Designing a minibinder against a bacterial GIY-YIG domain-containing protein

The binder covers a surface of the target made of an exposed β-strand and the helices beside it, where aromatic and aliphatic side chains lie among lysines and arginines. The starting design, a 90-residue minibinder, pairs its first strand with that strand and lays its first two helices and its C-terminal end against the helices. All structures and binding outcomes here come from computation, not experiment.

Target sequence: MKYIYFLQSRKYNKYIYVGLTNNLKRRFSEHNSDKSKLSTAPYRPFTLIGYIALKVESKARELEQYFKSGSGRAFLKKRILPGEAQRA

Starting binder sequence: MSEYEKQLKKIEEIASDGDFEVAFKRPSGTFSIMRAKGDEGKKAFVAFLLLAASYDNSYSEETRKKFLAKAEELAKESGFDPLDILFPED

This is the structural model for those sequences.
């Protein structure tokens, strides 16, 4: 299974990270590690707010891009941002 | 092809295997999980992705309305409601 996953920074609640992995538990632990070398390290700790799992890697990569730049980004903002941010 | 038809075709191709799982966290902190398989799974996943696209203001209002209408049609056909994943109640 390939997982497109969504992390929210607990420190900076408007920071949302979209990633792709074949091992969600391990990758989530890596993002939260005190020794993290990932680009997300300054935004630790993270909460897992959702994921999509499917079998085919090429389709999972297409869906990852969908959520990084388009419809998924708009959807994620509506699902997780405080109501104050949605008053426009 | 219209922007609607282009996006719908892409979504249908992504969902063509019909087997996937979608999980999103409720306000309470628990997860709402959709597991879908086969032809019903394909319809449910297409409906889910179209519903998400209907919120994307980069599409015209006409296109967003078509996404929503198609999502509702497929949800009825699948017997599955993607709104329960997007906006689950506690």
């Amino acid at each position: 299974m390939k997982y497109i996953y969504f992390l929210q920074s607990r420190k900076y609640n408007k920071y949302i990270y979209v990633g792709l992995t074949n091992n969600l538990k391990r990758r989530f632990s890596e993002h939260n590690s005190d020794k993290s070398k990932l680009s997300t390290a300054p935004y630790r700790p993270f909460t897992l707010i959702g994921y999509i799992a499917l079998k085919v890697e090429s389709k999972a990569r297409e869906l990852e891009q969908y959520f990084k730049s388009g419809s998924g980004r708009a959807f994620l903002k509506k699902r997780i941002l405080p109501g104050e941010a949605q008053r426009a | 092809m219209s922007e609607y038809e282009k996006q719908l075709k892409k979504i249908e191709e992504i969902a063509s295997d019909g087997d996937f799982e979608v999980a999103f966290k409720r306000p309470s902190g628990t997860f709402s999980i959709m597991r879908a398989k086969g032809d019903e799974g394909k319809k449910a996943f297409v409906a889910f992705l179209l519903l998400a696209a209907s919120y994307d203001n980069s599409y015209s209002e006409e296109t967003r309305k078509k996404f929503l209408a198609k999502a509702e049609e497929l949800a009825k056909e699948s017997g599955f409601d993607p709104l329960d994943i997007l906006f689950p109640e506690d």

Each candidate makes substitutions in the running best, initially the starting design, and is compared with it.

1. With D19S/L49H, computed binding goes down sharply. Binder loop residue 19 trades its salt bridge with target K55 for simple packing. In helix 2, L49 lies against target L63 and F67, with a backbone hydrogen bond to Y66, whereas histidine keeps only L63. Either the lost charge pair or the polar ring in a greasy site could be responsible. The starting design stays.

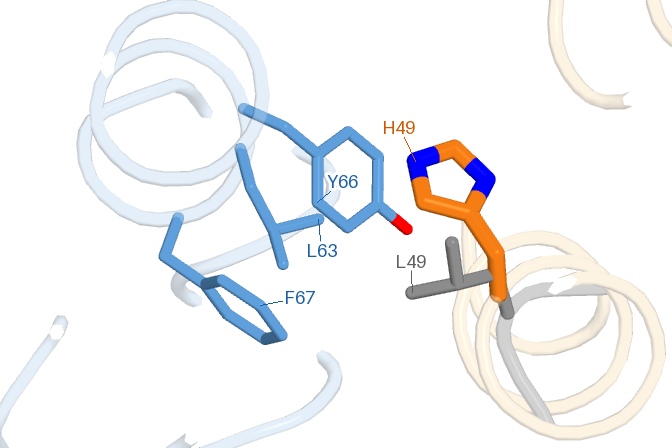
L49H near target L63, Y66 and F67, with the old side chain gray, the new one orange and target residues blue. Only one of the repeated predictions is pictured each time, with dashes for its possible hydrogen bonds; the discussion ignores those that don't recur across predictions.

2. Y55F/F87Y leaves predicted binding about the same. In helix 2, phenylalanine 55 keeps the contact with target K78 and adds A74 and F75. Near the C-terminus, tyrosine 87 still rests on target R79, and now also touches K78 and hydrogen bonds to the backbone of both. Either ring seems acceptable at these sites, but neither substitution is kept.

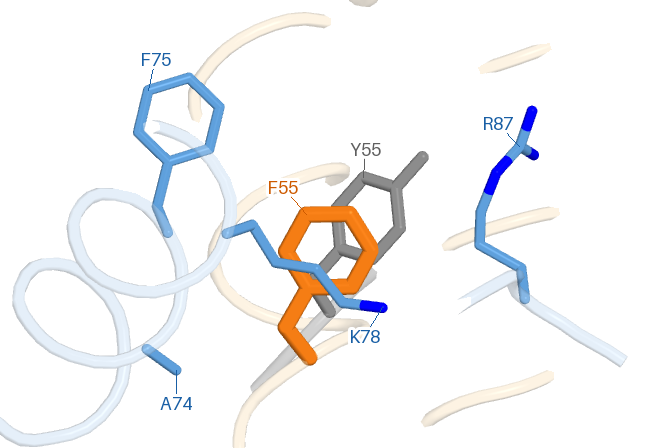
Y55F with target A74, F75, K78 and R87.

3. F48L/A52M is predicted to bind more tightly. Both sit in helix 2. Leucine 48 gives up the phenylalanine's contact with target I52, while methionine 52 reaches beyond target F75, the alanine's only partner, to F67. A long, flexible, nonpolar side chain plausibly fills the space between these rings better, though the pair is not separated. This becomes the running best.

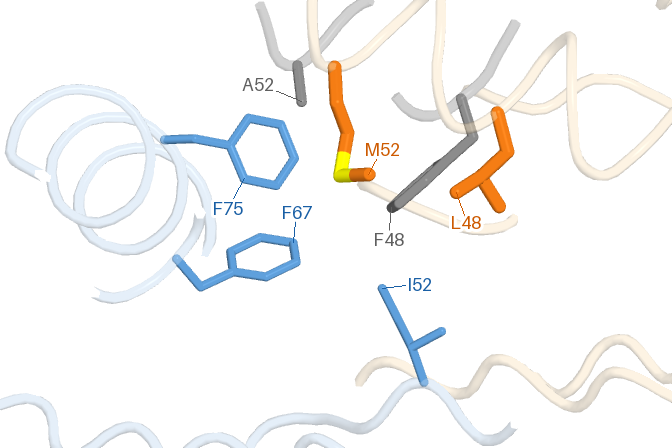
A52M and F48L with target I52, F67 and F75.

4. Computed binding goes up with Q7M/E13D, both in helix 1. Q7 has no steady partner, but methionine settles against target Y66, as binder L49 and M52 now do too. Aspartate 13 keeps the backbone hydrogen bond to target K59 and adds a salt bridge, although it lies near the like-charged E62 and binder S16 and D17 let go of K59. Burial of Y66, the new charge pair or both may explain the gain. Both substitutions are carried forward in the new running best.

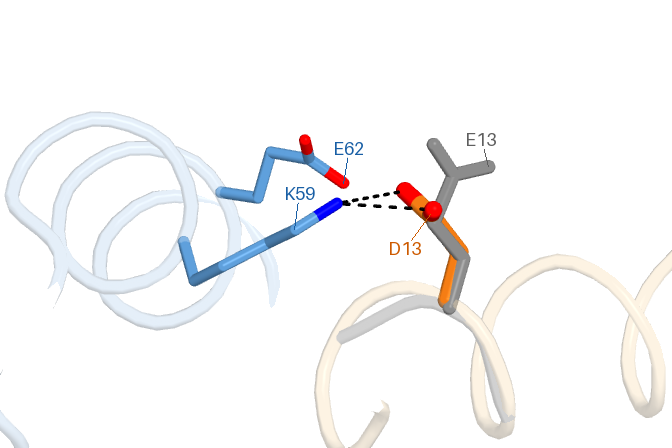
E13D with target K59 and E62, the old binder overlaid on the new pose.

5. L83V/L86P is computed to be strongly unfavorable. In helix 4, L83 makes a backbone hydrogen bond to target R87, and L86 packs against F75 with a backbone hydrogen bond to R79. Neither replacement holds a steady contact, and binder F24 also loses target F75. Proline lacks an amide hydrogen and may distort the helix end. The pair is discarded.

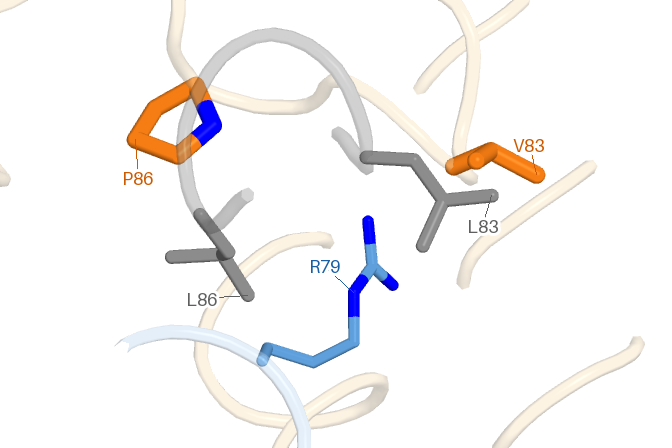
L86P and L83V near target R79, the old binder overlaid on the new pose.

6. D17M/V22W is predicted to bind more weakly. Binder loop residue 17 only grazes the target before and after. In strand 1, tryptophan 22 contacts target I52 just as valine does, but binder K25 loses hydrogen bonds to target L48 and R79. The bulky ring may disturb the seating of the strand. The running best is unchanged.

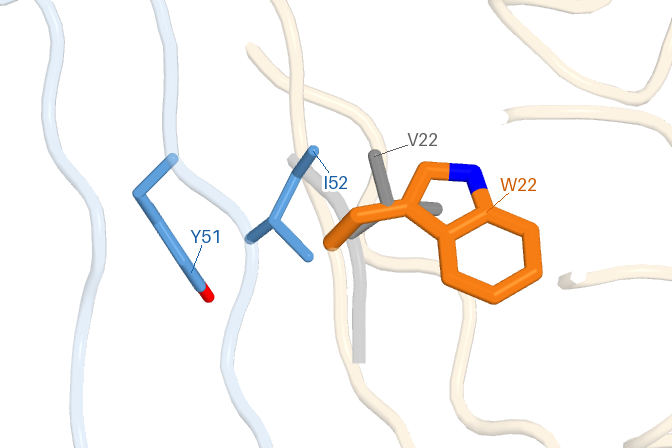
V22W with target Y51 and I52.

7. For D19E/Y55E, computed binding drops steeply. The longer acid at binder position 19 retains the salt bridge to target K55. Glutamate 55 gains a salt bridge and a backbone hydrogen bond with target K78, but gives up the tyrosine's packing on F75 and K78. An exposed charge pair may be poor compensation for that aromatic cover. Neither is retained.

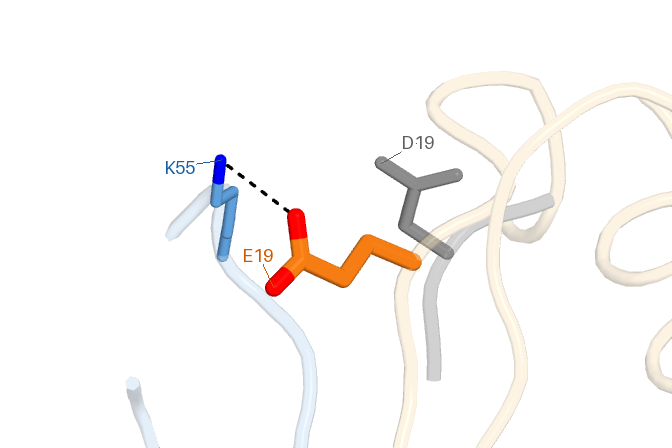
D19E beside target K55.

8. A23E/L83F is computed to be unfavorable. Glutamate 23 preserves the alanine's strand pairing and packing with target Y51 and adds a hydrogen bond to it. Phenylalanine 83 exchanges a backbone hydrogen bond to target R87 for packing along A85, Q86 and R87. These richer contacts do not explain the decline, and the candidate is set aside.

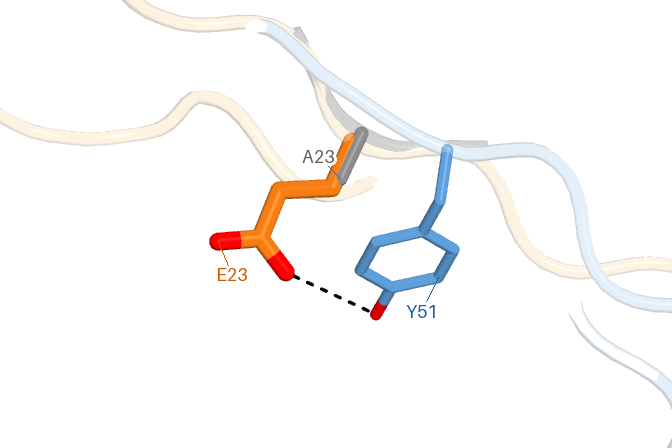
A23E beside target Y51.

9. Computed binding goes far down with E21V/M52N. In strand 1, valine 21 keeps the backbone pairing with target A53 but loses the glutamate's hydrogen bond and packing with Y51. Asparagine 52 still touches target F75, yet replaces methionine's packing on Y66 and F67 with hydrogen bonds to Y66 and the S71 backbone. A polar amide probably suits this aromatic patch poorly, though the loss at Y51 may also count. Both are dropped.

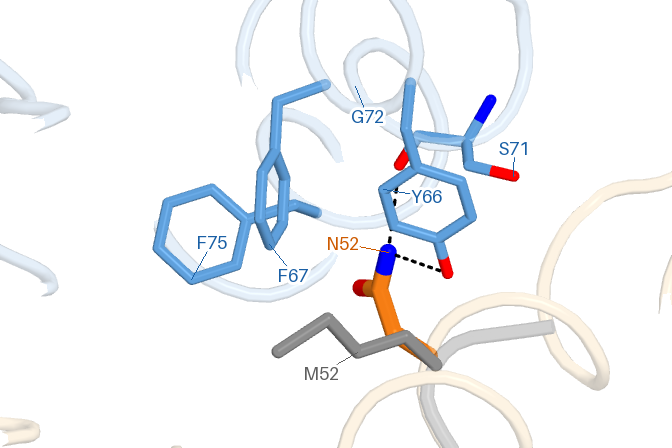
M52N among target Y66, F67, S71, G72 and F75.

10. D56N/P88E is predicted to bind much more weakly. Just after helix 2, asparagine 56 keeps the aspartate's hydrogen bond and packing with target S71 but loses A74. Binder P88 only brushes target R79 and R87, and glutamate finds no steady partner. Such small changes hardly account for the size of the effect, though proline may help shape the binder's tail. The running best stands.

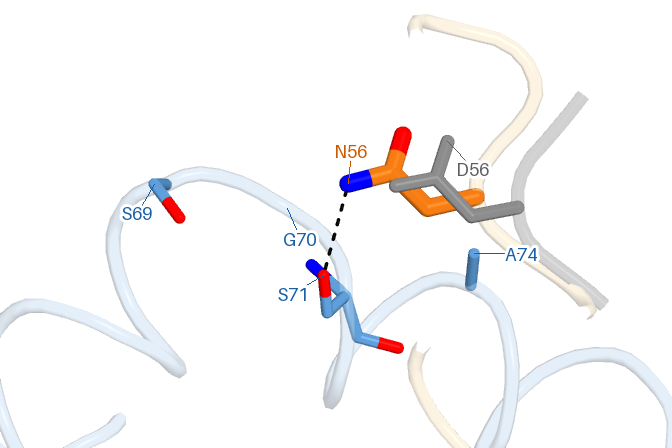
D56N with target S69, G70, S71 and A74.

11. I14E/L49E is computed to be highly unfavorable. I14 in helix 1 packs against target E62 and L63, and L49 against L63 and Y66. Both glutamates lose this packing and sit near the negative E62, although glutamate 49 forms a salt bridge with target K59. The pose shifts, and binder M7 leaves target Y66. Charge repulsion and lost nonpolar cover are likely causes, and the pair is rejected.

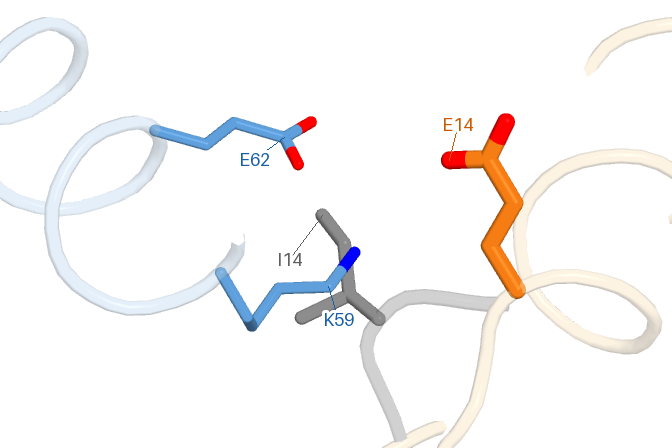
I14E near target K59 and E62, the old binder overlaid on the new pose.

12. With F87G/E89D, computed binding goes down. In the running best, binder F87 spreads over target F75, K78, R79 and Q86, whereas glycine offers only a backbone hydrogen bond to R79. Binder E89 forms a salt bridge with target R87, which the shorter aspartate does not keep. Both changes probably loosen the tail's hold, and neither is kept.

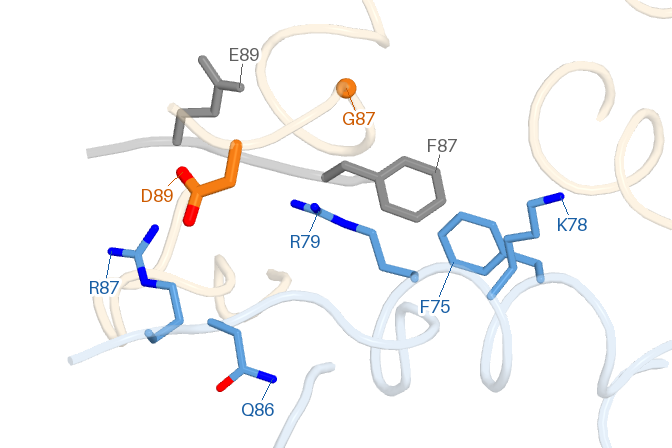
F87G and E89D with target F75, K78, R79, Q86 and R87.

13. I11T/A53I makes no clear difference to computed binding. Threonine 11 in helix 1 loses the isoleucine's contact with target Y66. In helix 2, isoleucine 53 packs against that same ring, which alanine scarcely reaches. The loss and gain may cancel, or both may be minor. The running best remains.

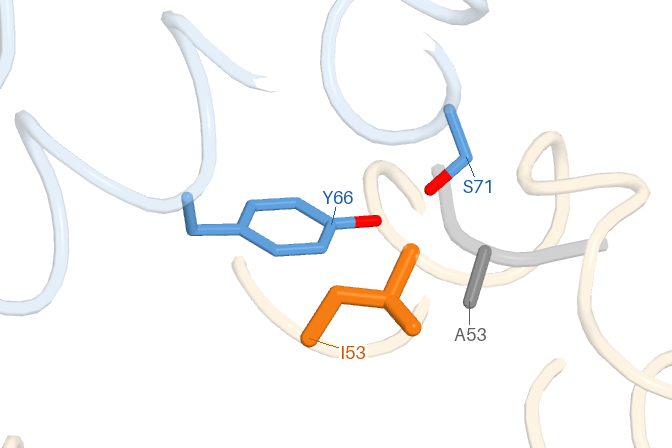
A53I with target Y66 and S71.

14. L83D/L86I is predicted to bind far more weakly. Aspartate 83 has no steady contact, so the backbone hydrogen bond to target R87 disappears. Isoleucine 86 touches target R79 but loses the leucine's hydrogen bond to it and its packing on F75. As in candidate 5, changing both leucines costs contact with F75, suggesting that they help seat helix 4. Neither is adopted.

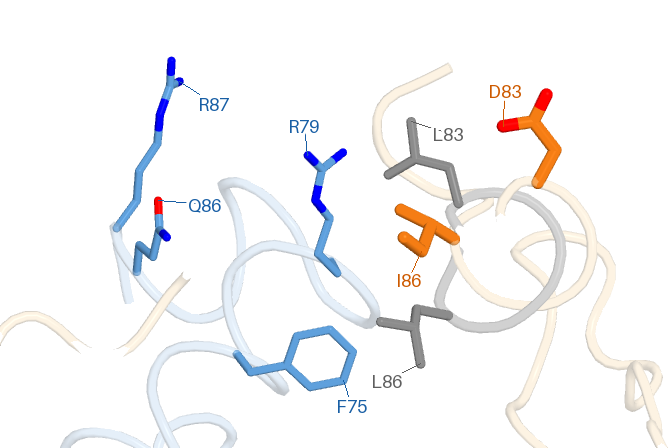
L86I and L83D with target F75, R79, Q86 and R87.

15. Y55E/L83F is computed to be unfavorable. This time glutamate 55 barely reaches target F75 and K78, where tyrosine packs, and phenylalanine 83 makes no steady contact in place of the hydrogen bond to target R87. Their contacts in candidates 7 and 8 evidently depend on context. Losing the ring at 55 is again a plausible cost, and the pair is discarded.

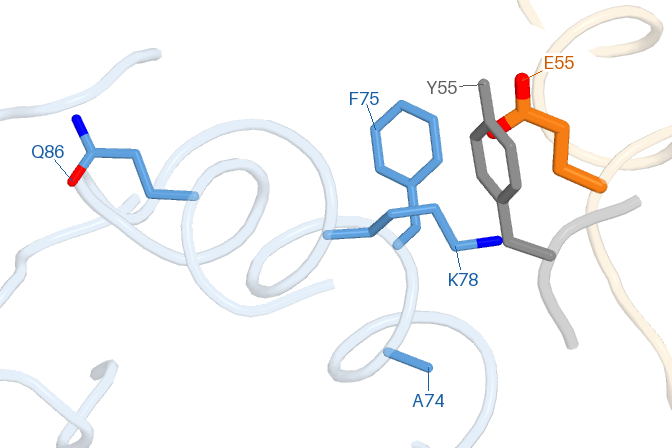
Y55E with target A74, F75, K78 and Q86.

16. Computed binding falls with A23S/P88Y. Serine 23 matches the alanine's strand pairing and packing with target Y51, and tyrosine 88 rests on target R79, which proline only skims. Elsewhere, binder D13 loses its salt bridge to target K59, but that also happens in the neutral candidate 13. The contacts give no clear explanation, and the running best is unchanged.

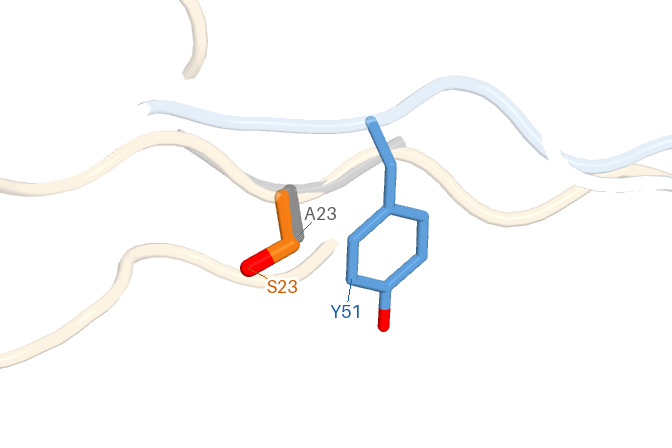
A23S beside target Y51.

17. M7F/R26Q is predicted to bind more weakly. Phenylalanine 7 lies against target Y66 as methionine does, and residue 26 in strand 1 has only a marginal contact with target R79 either way. Binder I14 loses target L63, so the rigid ring may seat helix 1 less well, though the cause is uncertain. Neither is carried forward.

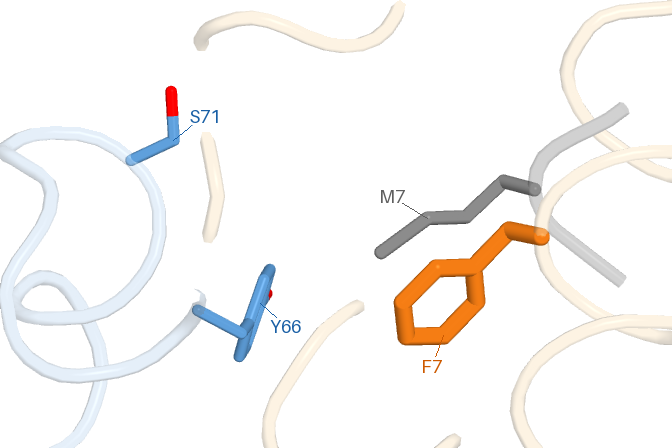
M7F with target Y66 and S71.

18. F87L/P88K is computed to be unfavorable. Leucine 87 just grazes target R79, giving up the phenylalanine's broad contact from F75 to Q86. Lysine 88 loses even proline's light touch and brings positive charge toward a basic region. Together with the tyrosine and glycine variants, this suggests that binder position 87 prefers an aromatic ring. Both are dropped.

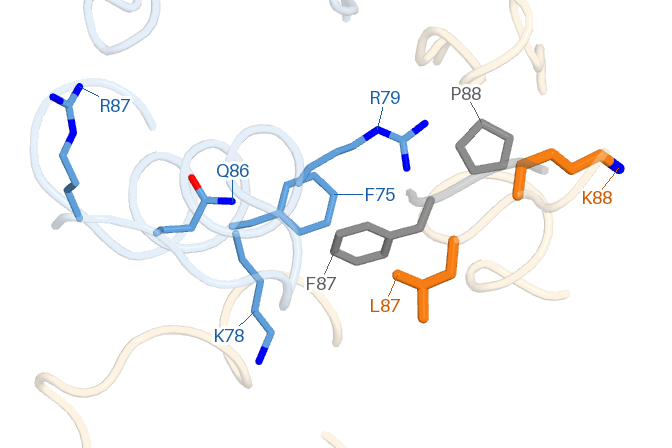
F87L and P88K with target F75, K78, R79, Q86 and R87.

The best design overall is candidate 4, carrying Q7M/E13D/F48L/A52M. It is predicted to bind much more tightly than the starting design, with a confidently modelled interface.

Final binder sequence: MSEYEKMLKKIEDIASDGDFEVAFKRPSGTFSIMRAKGDEGKKAFVALLLLMASYDNSYSEETRKKFLAKAEELAKESGFDPLDILFPED

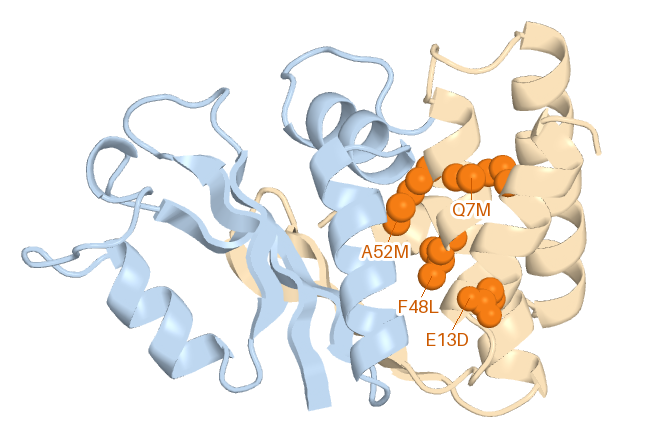
The final complex, with the target pale blue, the binder pale orange and side chains that differ from the start as orange spheres.

Because substitutions come in pairs, preferences at single positions remain inferences. The predictions favor a binder whose strand residues E21, A23 and K25 pair with target A53, Y51 and I49, while V22 and F24 cover target I52, F6 and F75. Beside the strand, they favor nonpolar side chains over target L63, Y66, F67 and F75: methionines at binder positions 7 and 52, with I14, F45 and L49. Toward target K78 and R79, they favor aromatic rings at binder positions 55 and 87, supported by L83, L86 and P88. At the rim, the favored design uses acidic D13, D19 and E89 to meet target K59, K55 and R87, and D56 to hydrogen bond with S71.

The predictions disfavor polar or charged residues at binder positions 14, 49 and 52, especially acids replacing nonpolar cover beside target E62. They also argue against removing the rings at 55 and 87, placing tryptophan at 22, and replacing the helix 4 leucines or P88. On this target, an added hydrogen bond or salt bridge is not expected to make up for lost nonpolar packing.